The surface this binder covers consists of two helical stretches and their adjoining loops on a B5 domain-containing protein from Bacteroidota. The binder is an antibody Fv, altered here in successive trials, each compared with the best design so far, called the working design. All complexes described are computer models, and every binding outcome is predicted from them rather than measured.

Target sequence: MVEVFKTNVNRREHAHMFLTQMHRIYADYKANFDLEDCDRILRVECISGTVNPSTVINLLKKSGFEGEVLTDDVIIPKYRPDQCQHLSSPFAI

Starting Fv: VH: EVQLVQSGAEVKKPGSSVKVSCKASGGSDDTRAFSWVRQAPGQGLEWMGVIMLVFDDANYAQKFQGRVTITADESTSTAYMELSSLRSEDTAVYYCARGPQLLALGSYENYWGQGTLVTVSS VL: NFMLTQPHSVSESPGKTVTISCTRSSGSIDDNAVQWYQQRPGSAPTTVIYDDSKRASGVPDRFSGSIDSSSNSASLTISGLKTEDEADYYCQSYDEETFNGVFGGGTKLTVL

Here is the predicted structure of the unmutated complex.
Amino acid sequence: MVEVFKTNVNRREHAHMFLTQMHRIYADYKANFDLEDCDRILRVECISGTVNPSTVINLLKKSGFEGEVLTDDVIIPKYRPDQCQHLSSPFAI
Amino acid sequence: EVQLVQSGAEVKKPGSSVKVSCKASGGSDDTRAFSWVRQAPGQGLEWMGVIMLVFDDANYAQKFQGRVTITADESTSTAYMELSSLRSEDTAVYYCARGPQLLALGSYENYWGQGTLVTVSS
Amino acid sequence: NFMLTQPHSVSESPGKTVTISCTRSSGSIDDNAVQWYQQRPGSAPTTVIYDDSKRASGVPDRFSGSIDSSSNSASLTISGLKTEDEADYYCQSYDEETFNGVFGGGTKLTVL
Repeated sequence: MVEVFKTNVNRREHAHMFLTQMHRIYADYKANFDLEDCDRILRVECISGTVNPSTVINLLKKSGFEGEVLTDDVIIPKYRPDQCQHLSSPFAI
Repeated sequence: EVQLVQSGAEVKKPGSSVKVSCKASGGSDDTRAFSWVRQAPGQGLEWMGVIMLVFDDANYAQKFQGRVTITADESTSTAYMELSSLRSEDTAVYYCARGPQLLALGSYENYWGQGTLVTVSS
Repeated sequence: NFMLTQPHSVSESPGKTVTISCTRSSGSIDDNAVQWYQQRPGSAPTTVIYDDSKRASGVPDRFSGSIDSSSNSASLTISGLKTEDEADYYCQSYDEETFNGVFGGGTKLTVL
């Protein structure tokens, strides 16, 4: 099961450092950031069970970031007329 | 405005240990990491290590591995650096620095303590 | 860890412009944010530039930071030099592989 979070993580090096440290504590969590998304999306999957969203949000806060769970209506990329201009890039390979 | 206040100067004998403190106060109270940097007389800045408070986890420069211990008390916003098996070449000013995110020195403005002179003499 | 190489010293006259380089030995200078610190004799370091080009609070806009990807280097540029700018300057960046905060060797700026 994948949980999806909106964050304010904006640098690739911060995302890498956060994921590295999170994996040291929760070895069964697999995660990635989509920093090109206006919501700075974090996706977390637990290969042996379910993700506890509060655990991820707490790690973000204690690392100096912010995070909140996204609903299914927001998880799938959508065109946002005033902020996000592209739901999917025609140049994605 | 975060302020960092370090403990006072120390004179130590070779083979002993020193423990330096660094207290963060004022400002937003959002210290997330402390880093320690030293400077020997007439030399440049030398990075020693960092503690990431959320993980209670420290990373050290290879040169100090096994001799340095960095700890923190999040409730008092205080970091500690202990250096053991002191030698004369450990004579230096020891600085702490803090940051509002995972690593104390990084892509954001950070703040430095006033420095603590540790003199190791025979 | 990668190394950050700075010139040992630079000098220039008041009112002129100086550029201090910081060259990264391996990996890309673009991968990790570069900070610049100023240290006057007998004082703690203070932040001048963070995140490649952002000025710290109270730093005048005659200080600027930049990145040159083609030379794998960062630069601190100080225009309108004043005698008060005479100090040691250090670049710093993190090595993502080790989480070490790598410092350059430092550059002594003399204002003649």

Binder residues carry the prefix H: or L: for the heavy or light chain, and target residues carry none. Numbering is sequential along each chain, without an antibody numbering scheme.

Trial 1 combines H:F55E, H:L102F and L:N32S. In the starting design, H:Phe55 rests against Gln21, Ile25 and Leu59, H:Leu102 meets Ser63, and L:Asn32 grazes Arg11 and Glu13. Predicted binding is weaker, and the changes are dropped. The variant cannot be placed reliably on the target; one plausible cost is a carboxylate where an aromatic ring met hydrophobic side chains.

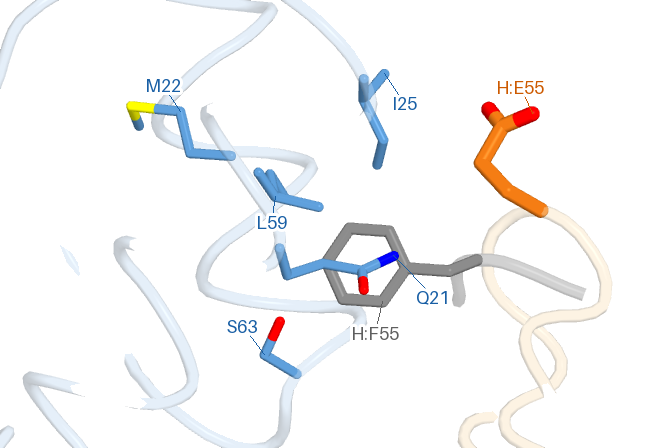
H:F55E beside Gln21, Ile25 and Leu59, with the old side chain gray, the new one orange and target residues blue. Dashes in these pictures mark polar contacts in a single prediction; only those that persist from model to model count as bonds in the text.

Trial 2 introduces H:V54Y, L:D31Y and L:D51W. H:Val54 lies against Lys62, while L:Asp31 and L:Asp51 form salt bridges with Arg12 and Arg11, respectively. The variant underperforms badly in silico. No dependable complex emerges, perhaps because bulky aromatics crowd the interface and cannot replace the charge pairing with the arginines.

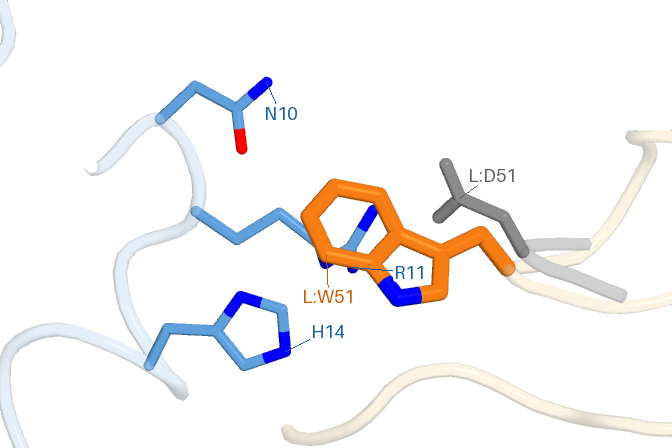
L:D51W near Asn10, Arg11 and His14, with the variant laid onto the earlier pose.

Trial 3 makes H:R32W, H:N59E and L:D51Q. H:Arg32 has no consistent partner here, H:Asn59 only brushes Arg24, and L:Asp51 pairs with Arg11. Binding is predicted to be weaker, so the starting design stays. The new binding mode is uncertain, although losing the negative charge opposite Arg11 would fit both this trial and the previous one.

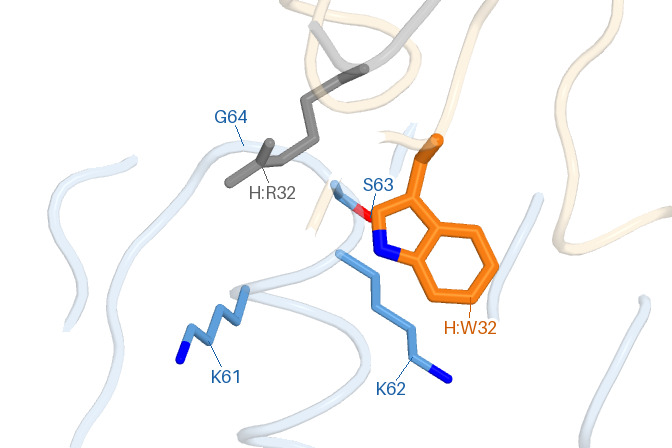
H:R32W alongside Lys61, Lys62, Ser63 and Gly64.

Trial 4 brings H:M52V, L:A33S and L:E96D. H:Met52 scarcely reaches Gln21, and L:Ala33 hydrogen-bonds through its backbone to Glu13. L:Glu96 forms a salt bridge with Arg12, hydrogen-bonds to His16 and touches Glu13 and Met17. This variant outperforms the start in silico and becomes the working design. H:Val52 now sits against Gln21, L:Ser33 adds a side-chain hydrogen bond to Glu13, and H:Leu103 also reaches Glu13. L:Asp96 gives up the salt bridge but bonds to His16 through both backbone and side chain. Short polar residues may fit this end of the helix better, though no single change can be credited.

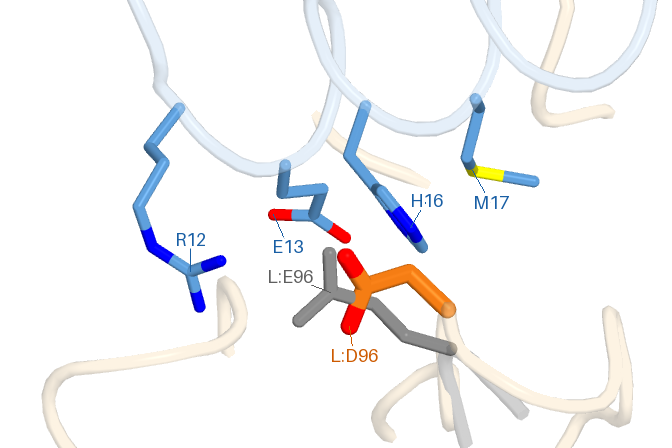
L:E96D among Arg12, Glu13, His16 and Met17.

Trial 5 tests H:R32L, H:L53P and L:S33G. In the working design, H:Arg32 hydrogen-bonds to the backbone of Lys62 and lies along Lys62 to Gly64; H:Leu53 has no lasting contact, and L:Ser33 bonds to Glu13. Predicted binding is far weaker. With no reliable pose, the cause is open: hydrogen-bonding side chains disappear, and proline could distort CDR-H2.

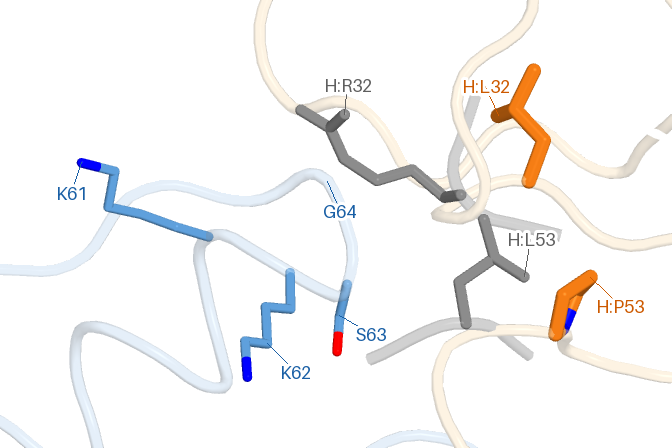
H:R32L and H:L53P with the target segment from Lys61 to Gly64.

Trial 6 joins H:S107G, L:S33G and L:E97R. H:Ser107 hydrogen-bonds to His14 and L:Ser33 to Glu13, while L:Glu97 skims His16. The combination underperforms the working design in silico. L:Gly33 retains only the backbone bond, and neither H:Gly107 nor L:Arg97 holds a contact. H:Arg32 also loses its bond to Lys62, and H:Leu102 leaves Phe18 and Phe65, suggesting that the glycines may loosen the surrounding loops.

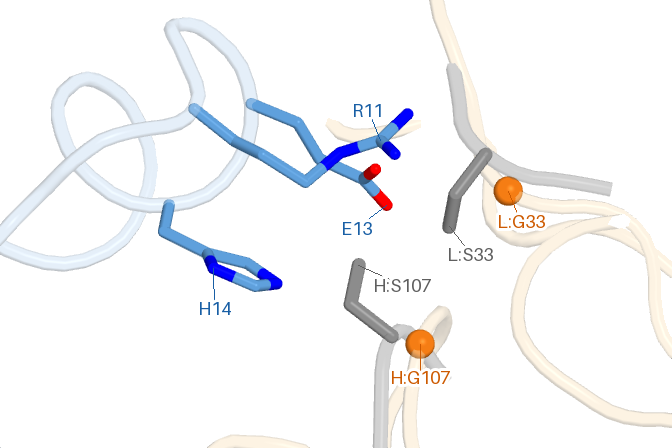
L:S33G and H:S107G near Arg11, Glu13 and His14.

Trial 7 applies L:N32Y, L:D96E and L:E97K. L:Asn32 lightly touches Arg11 and Glu13, L:Asp96 bonds to His16 and meets Met17, and L:Glu97 grazes His16. Computed binding comes out weaker, and the set is discarded. L:Tyr32 settles against Glu13 and L:Lys97 remains marginal, but L:Glu96 has no stable contact, and L:Phe99 leaves Thr20. The lost His16 bonds are a likely cost, although glutamate reached His16 in the starting design, so its fit appears to depend on its neighbors.

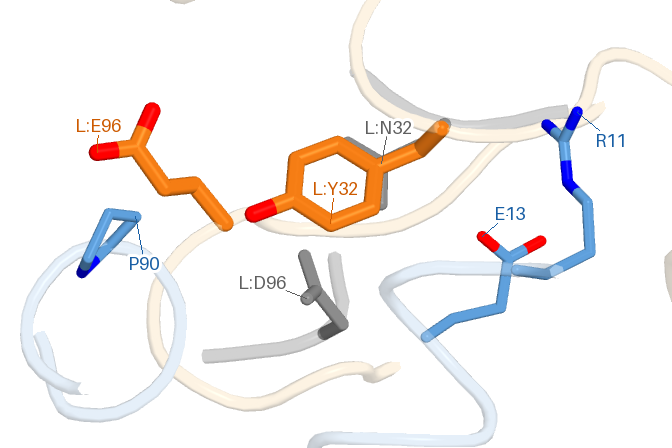
L:D96E and L:N32Y with Arg11, Glu13 and Pro90, the old binder laid onto the new pose.

Trial 8 makes one change, H:Q101N, shortening a CDR-H3 side chain that lies against Gly64 and Phe65. Predicted binding is stronger, and the change is carried forward. H:Asn101 touches His14 and Phe65, so the shorter amide may sit better between the two target segments. The hydrogen bond from H:Ser107 to His14 disappears, which suggests it is dispensable.

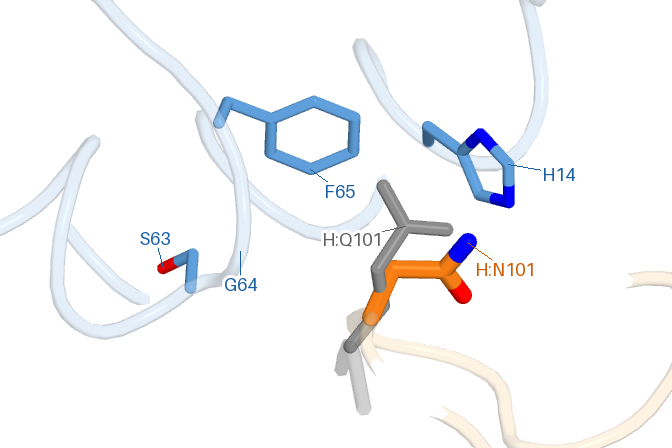
H:Q101N with His14, Ser63, Gly64 and Phe65.

Trial 9 combines H:D30S, H:L102P and L:F99L. H:Asp30 has no regular partner, H:Leu102 nestles among His14, Met17, Phe18, Ser63 and Phe65, and L:Phe99 covers His16, Met17 and Thr20. In silico, the variant underperforms by a wide margin. It yields no trustworthy pose; removing leucine from its largely hydrophobic pocket is a plausible cause, though this trial does not isolate it.

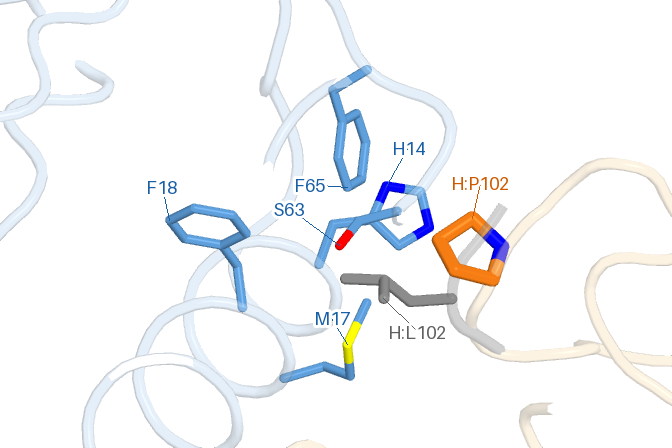
H:L102P among His14, Met17, Phe18, Ser63 and Phe65.

Trial 10 examines H:D57Y, replacing an aspartate that hydrogen-bonds to Gln21 and forms a salt bridge with Arg24. The prediction is for weaker binding, so the aspartate stays. H:Tyr57 leans on Met17 and Gln21 without either polar interaction, and H:Arg32, H:Asn101 and H:Leu102 each lose some packing. An aromatic surface apparently cannot make up for the charge pair.

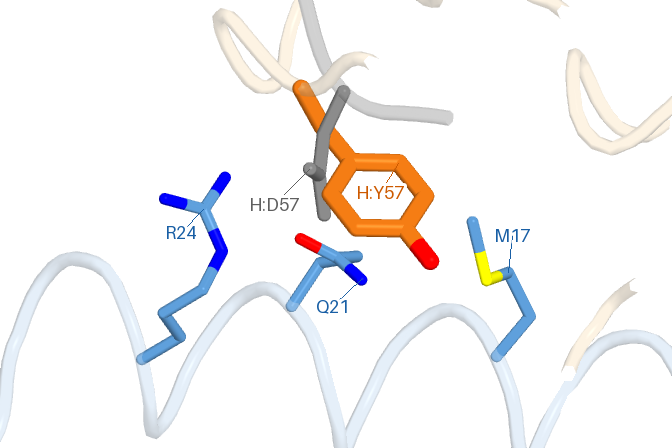
H:D57Y beside Met17, Gln21 and Arg24.

Trial 11 introduces L:A56P, L:E97K and L:F99L. L:Ala56 makes no persistent contact, L:Glu97 brushes His16, and L:Phe99 lies over His16, Met17 and Thr20. The variant outperforms the working design in silico and replaces it. L:Pro56 and L:Lys97 remain peripheral, L:Leu99 keeps His16 and Met17 but not Thr20, and L:Asp96 comes close to the like-charged Glu13. These contacts do not explain the gain.

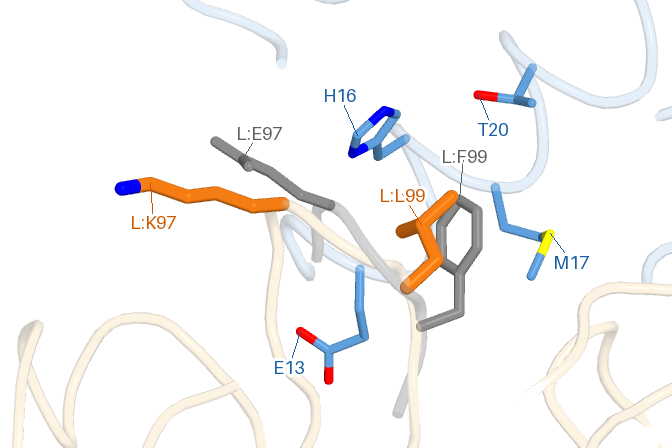
L:F99L and L:E97K with Glu13, His16, Met17 and Thr20.

Trial 12 tests H:L102P, L:Y94T and L:K97R. H:Leu102 fills its pocket and now shares a backbone-to-backbone hydrogen bond with Ser63; L:Tyr94 rests on Glu13, and L:Lys97 just reaches His16. Predicted binding is much weaker. No convincing complex is modeled, but proline and threonine could each remove packing, on different parts of the site.

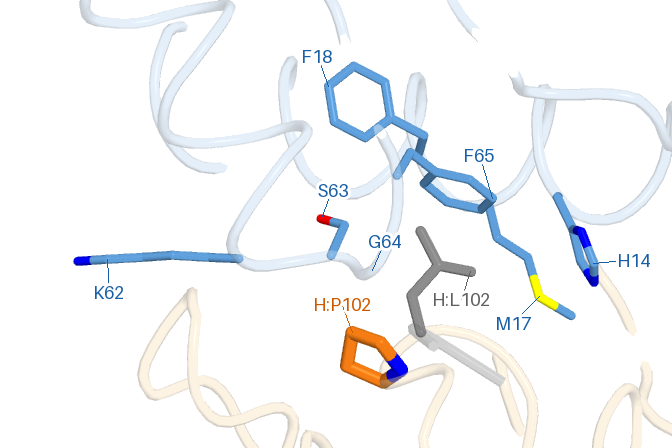
H:L102P with His14, Met17, Phe18 and the segment from Lys62 to Phe65.

Trial 13 takes H:L102P alone, replacing the leucine that bonds to Ser63 and contacts His14, Met17, Phe18 and Phe65. This change is enough to make computed binding far weaker. The pose shifts, H:Pro102 merely grazes Met17, and H:Arg32 loses its hold on Lys61 to Ser63, while H:Leu103 moves against Ser63. Proline lacks both leucine's reach and a backbone NH, and it restricts the loop, any of which could unseat CDR-H3.

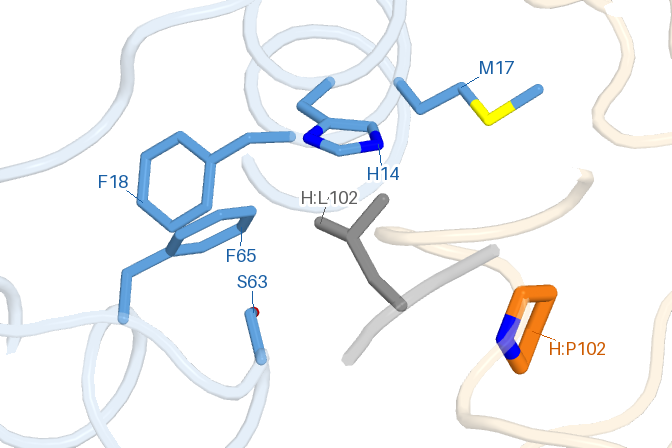
H:L102P facing His14, Met17, Phe18, Ser63 and Phe65.

Trial 14 places H:L102P alongside H:D29F and H:S107G. The leucine occupies the same pocket, whereas neither H:Asp29 nor H:Ser107 steadily engages the target. The variant greatly underperforms in silico. In a shifted pose, H:Pro102 meets only Ser63 and Gly64, and the other new residues find no partner. Fresh contacts elsewhere, including a hydrogen bond from H:Asn59 to Arg24, seem unable to offset the loss of the leucine and of contacts made by H:Arg32.

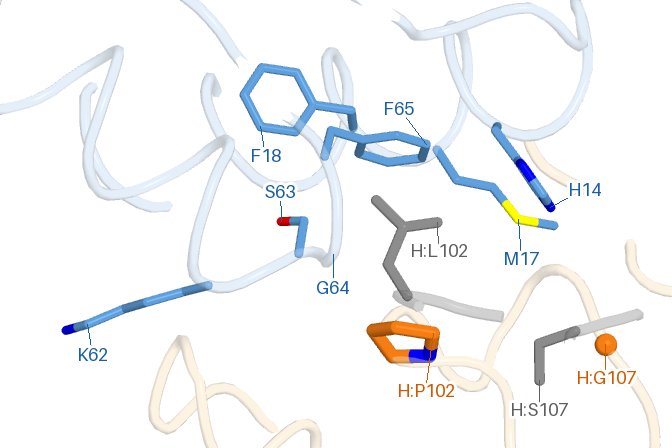
H:L102P and H:S107G with His14, Met17, Phe18 and Lys62 to Phe65.

Trial 15 isolates L:Y94T, at the CDR-L3 tyrosine that rests against Glu13. Predicted binding is far weaker, and the tyrosine is kept. L:Thr94 hardly reaches Glu13. Although H:Asn101 gains a hydrogen bond to His14, H:Arg32 loses Lys61 and Lys62, and H:Asn59 loses Met17. Such effects on the other chain suggest that the ring helps to organize the binding site as well as touching the target.

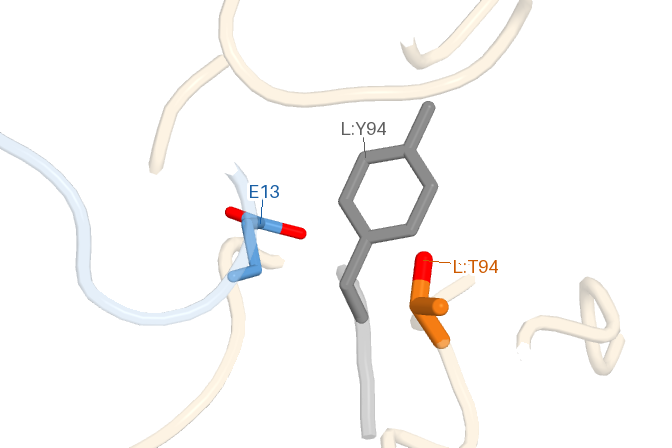
L:Y94T next to Glu13.

The best design overall is that of trial 11, carrying H:M52V, H:Q101N, L:A33S, L:A56P, L:E96D, L:E97K and L:F99L. Its predicted binding is far stronger than that of the start, with moderate confidence in the modeled interface.

Final Fv: VH: EVQLVQSGAEVKKPGSSVKVSCKASGGSDDTRAFSWVRQAPGQGLEWMGVIVLVFDDANYAQKFQGRVTITADESTSTAYMELSSLRSEDTAVYYCARGPNLLALGSYENYWGQGTLVTVSS VL: NFMLTQPHSVSESPGKTVTISCTRSSGSIDDNSVQWYQQRPGSAPTTVIYDDSKRPSGVPDRFSGSIDSSSNSASLTISGLKTEDEADYYCQSYDDKTLNGVFGGGTKLTVL

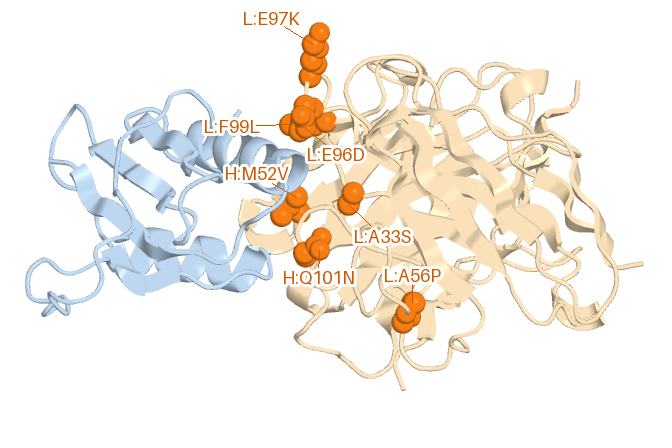
The final complex, with the target pale blue, the binder pale orange and side chains that differ from the start as orange spheres.

Against this target, the predictions favor hydrophobic anchors flanked by matched polar groups. The clearest evidence, from single changes, supports leucine at H:102 among Met17, Phe18 and Phe65, tyrosine at L:94 against Glu13, aspartate at H:57 opposite Arg24, and the shorter amide of asparagine at H:101. Combined changes point less firmly to a hydrophobic ring at H:55 near Ile25 and Leu59, arginine at H:32 along Lys61 to Gly64, an acid at L:51 facing Arg11, and short hydrogen-bonding residues at L:33 and L:96 for Glu13 and His16. The models disfavor proline at H:102, threonine in place of the L:94 ring, and trading the acids that face Arg11 and Arg24 for uncharged or aromatic side chains.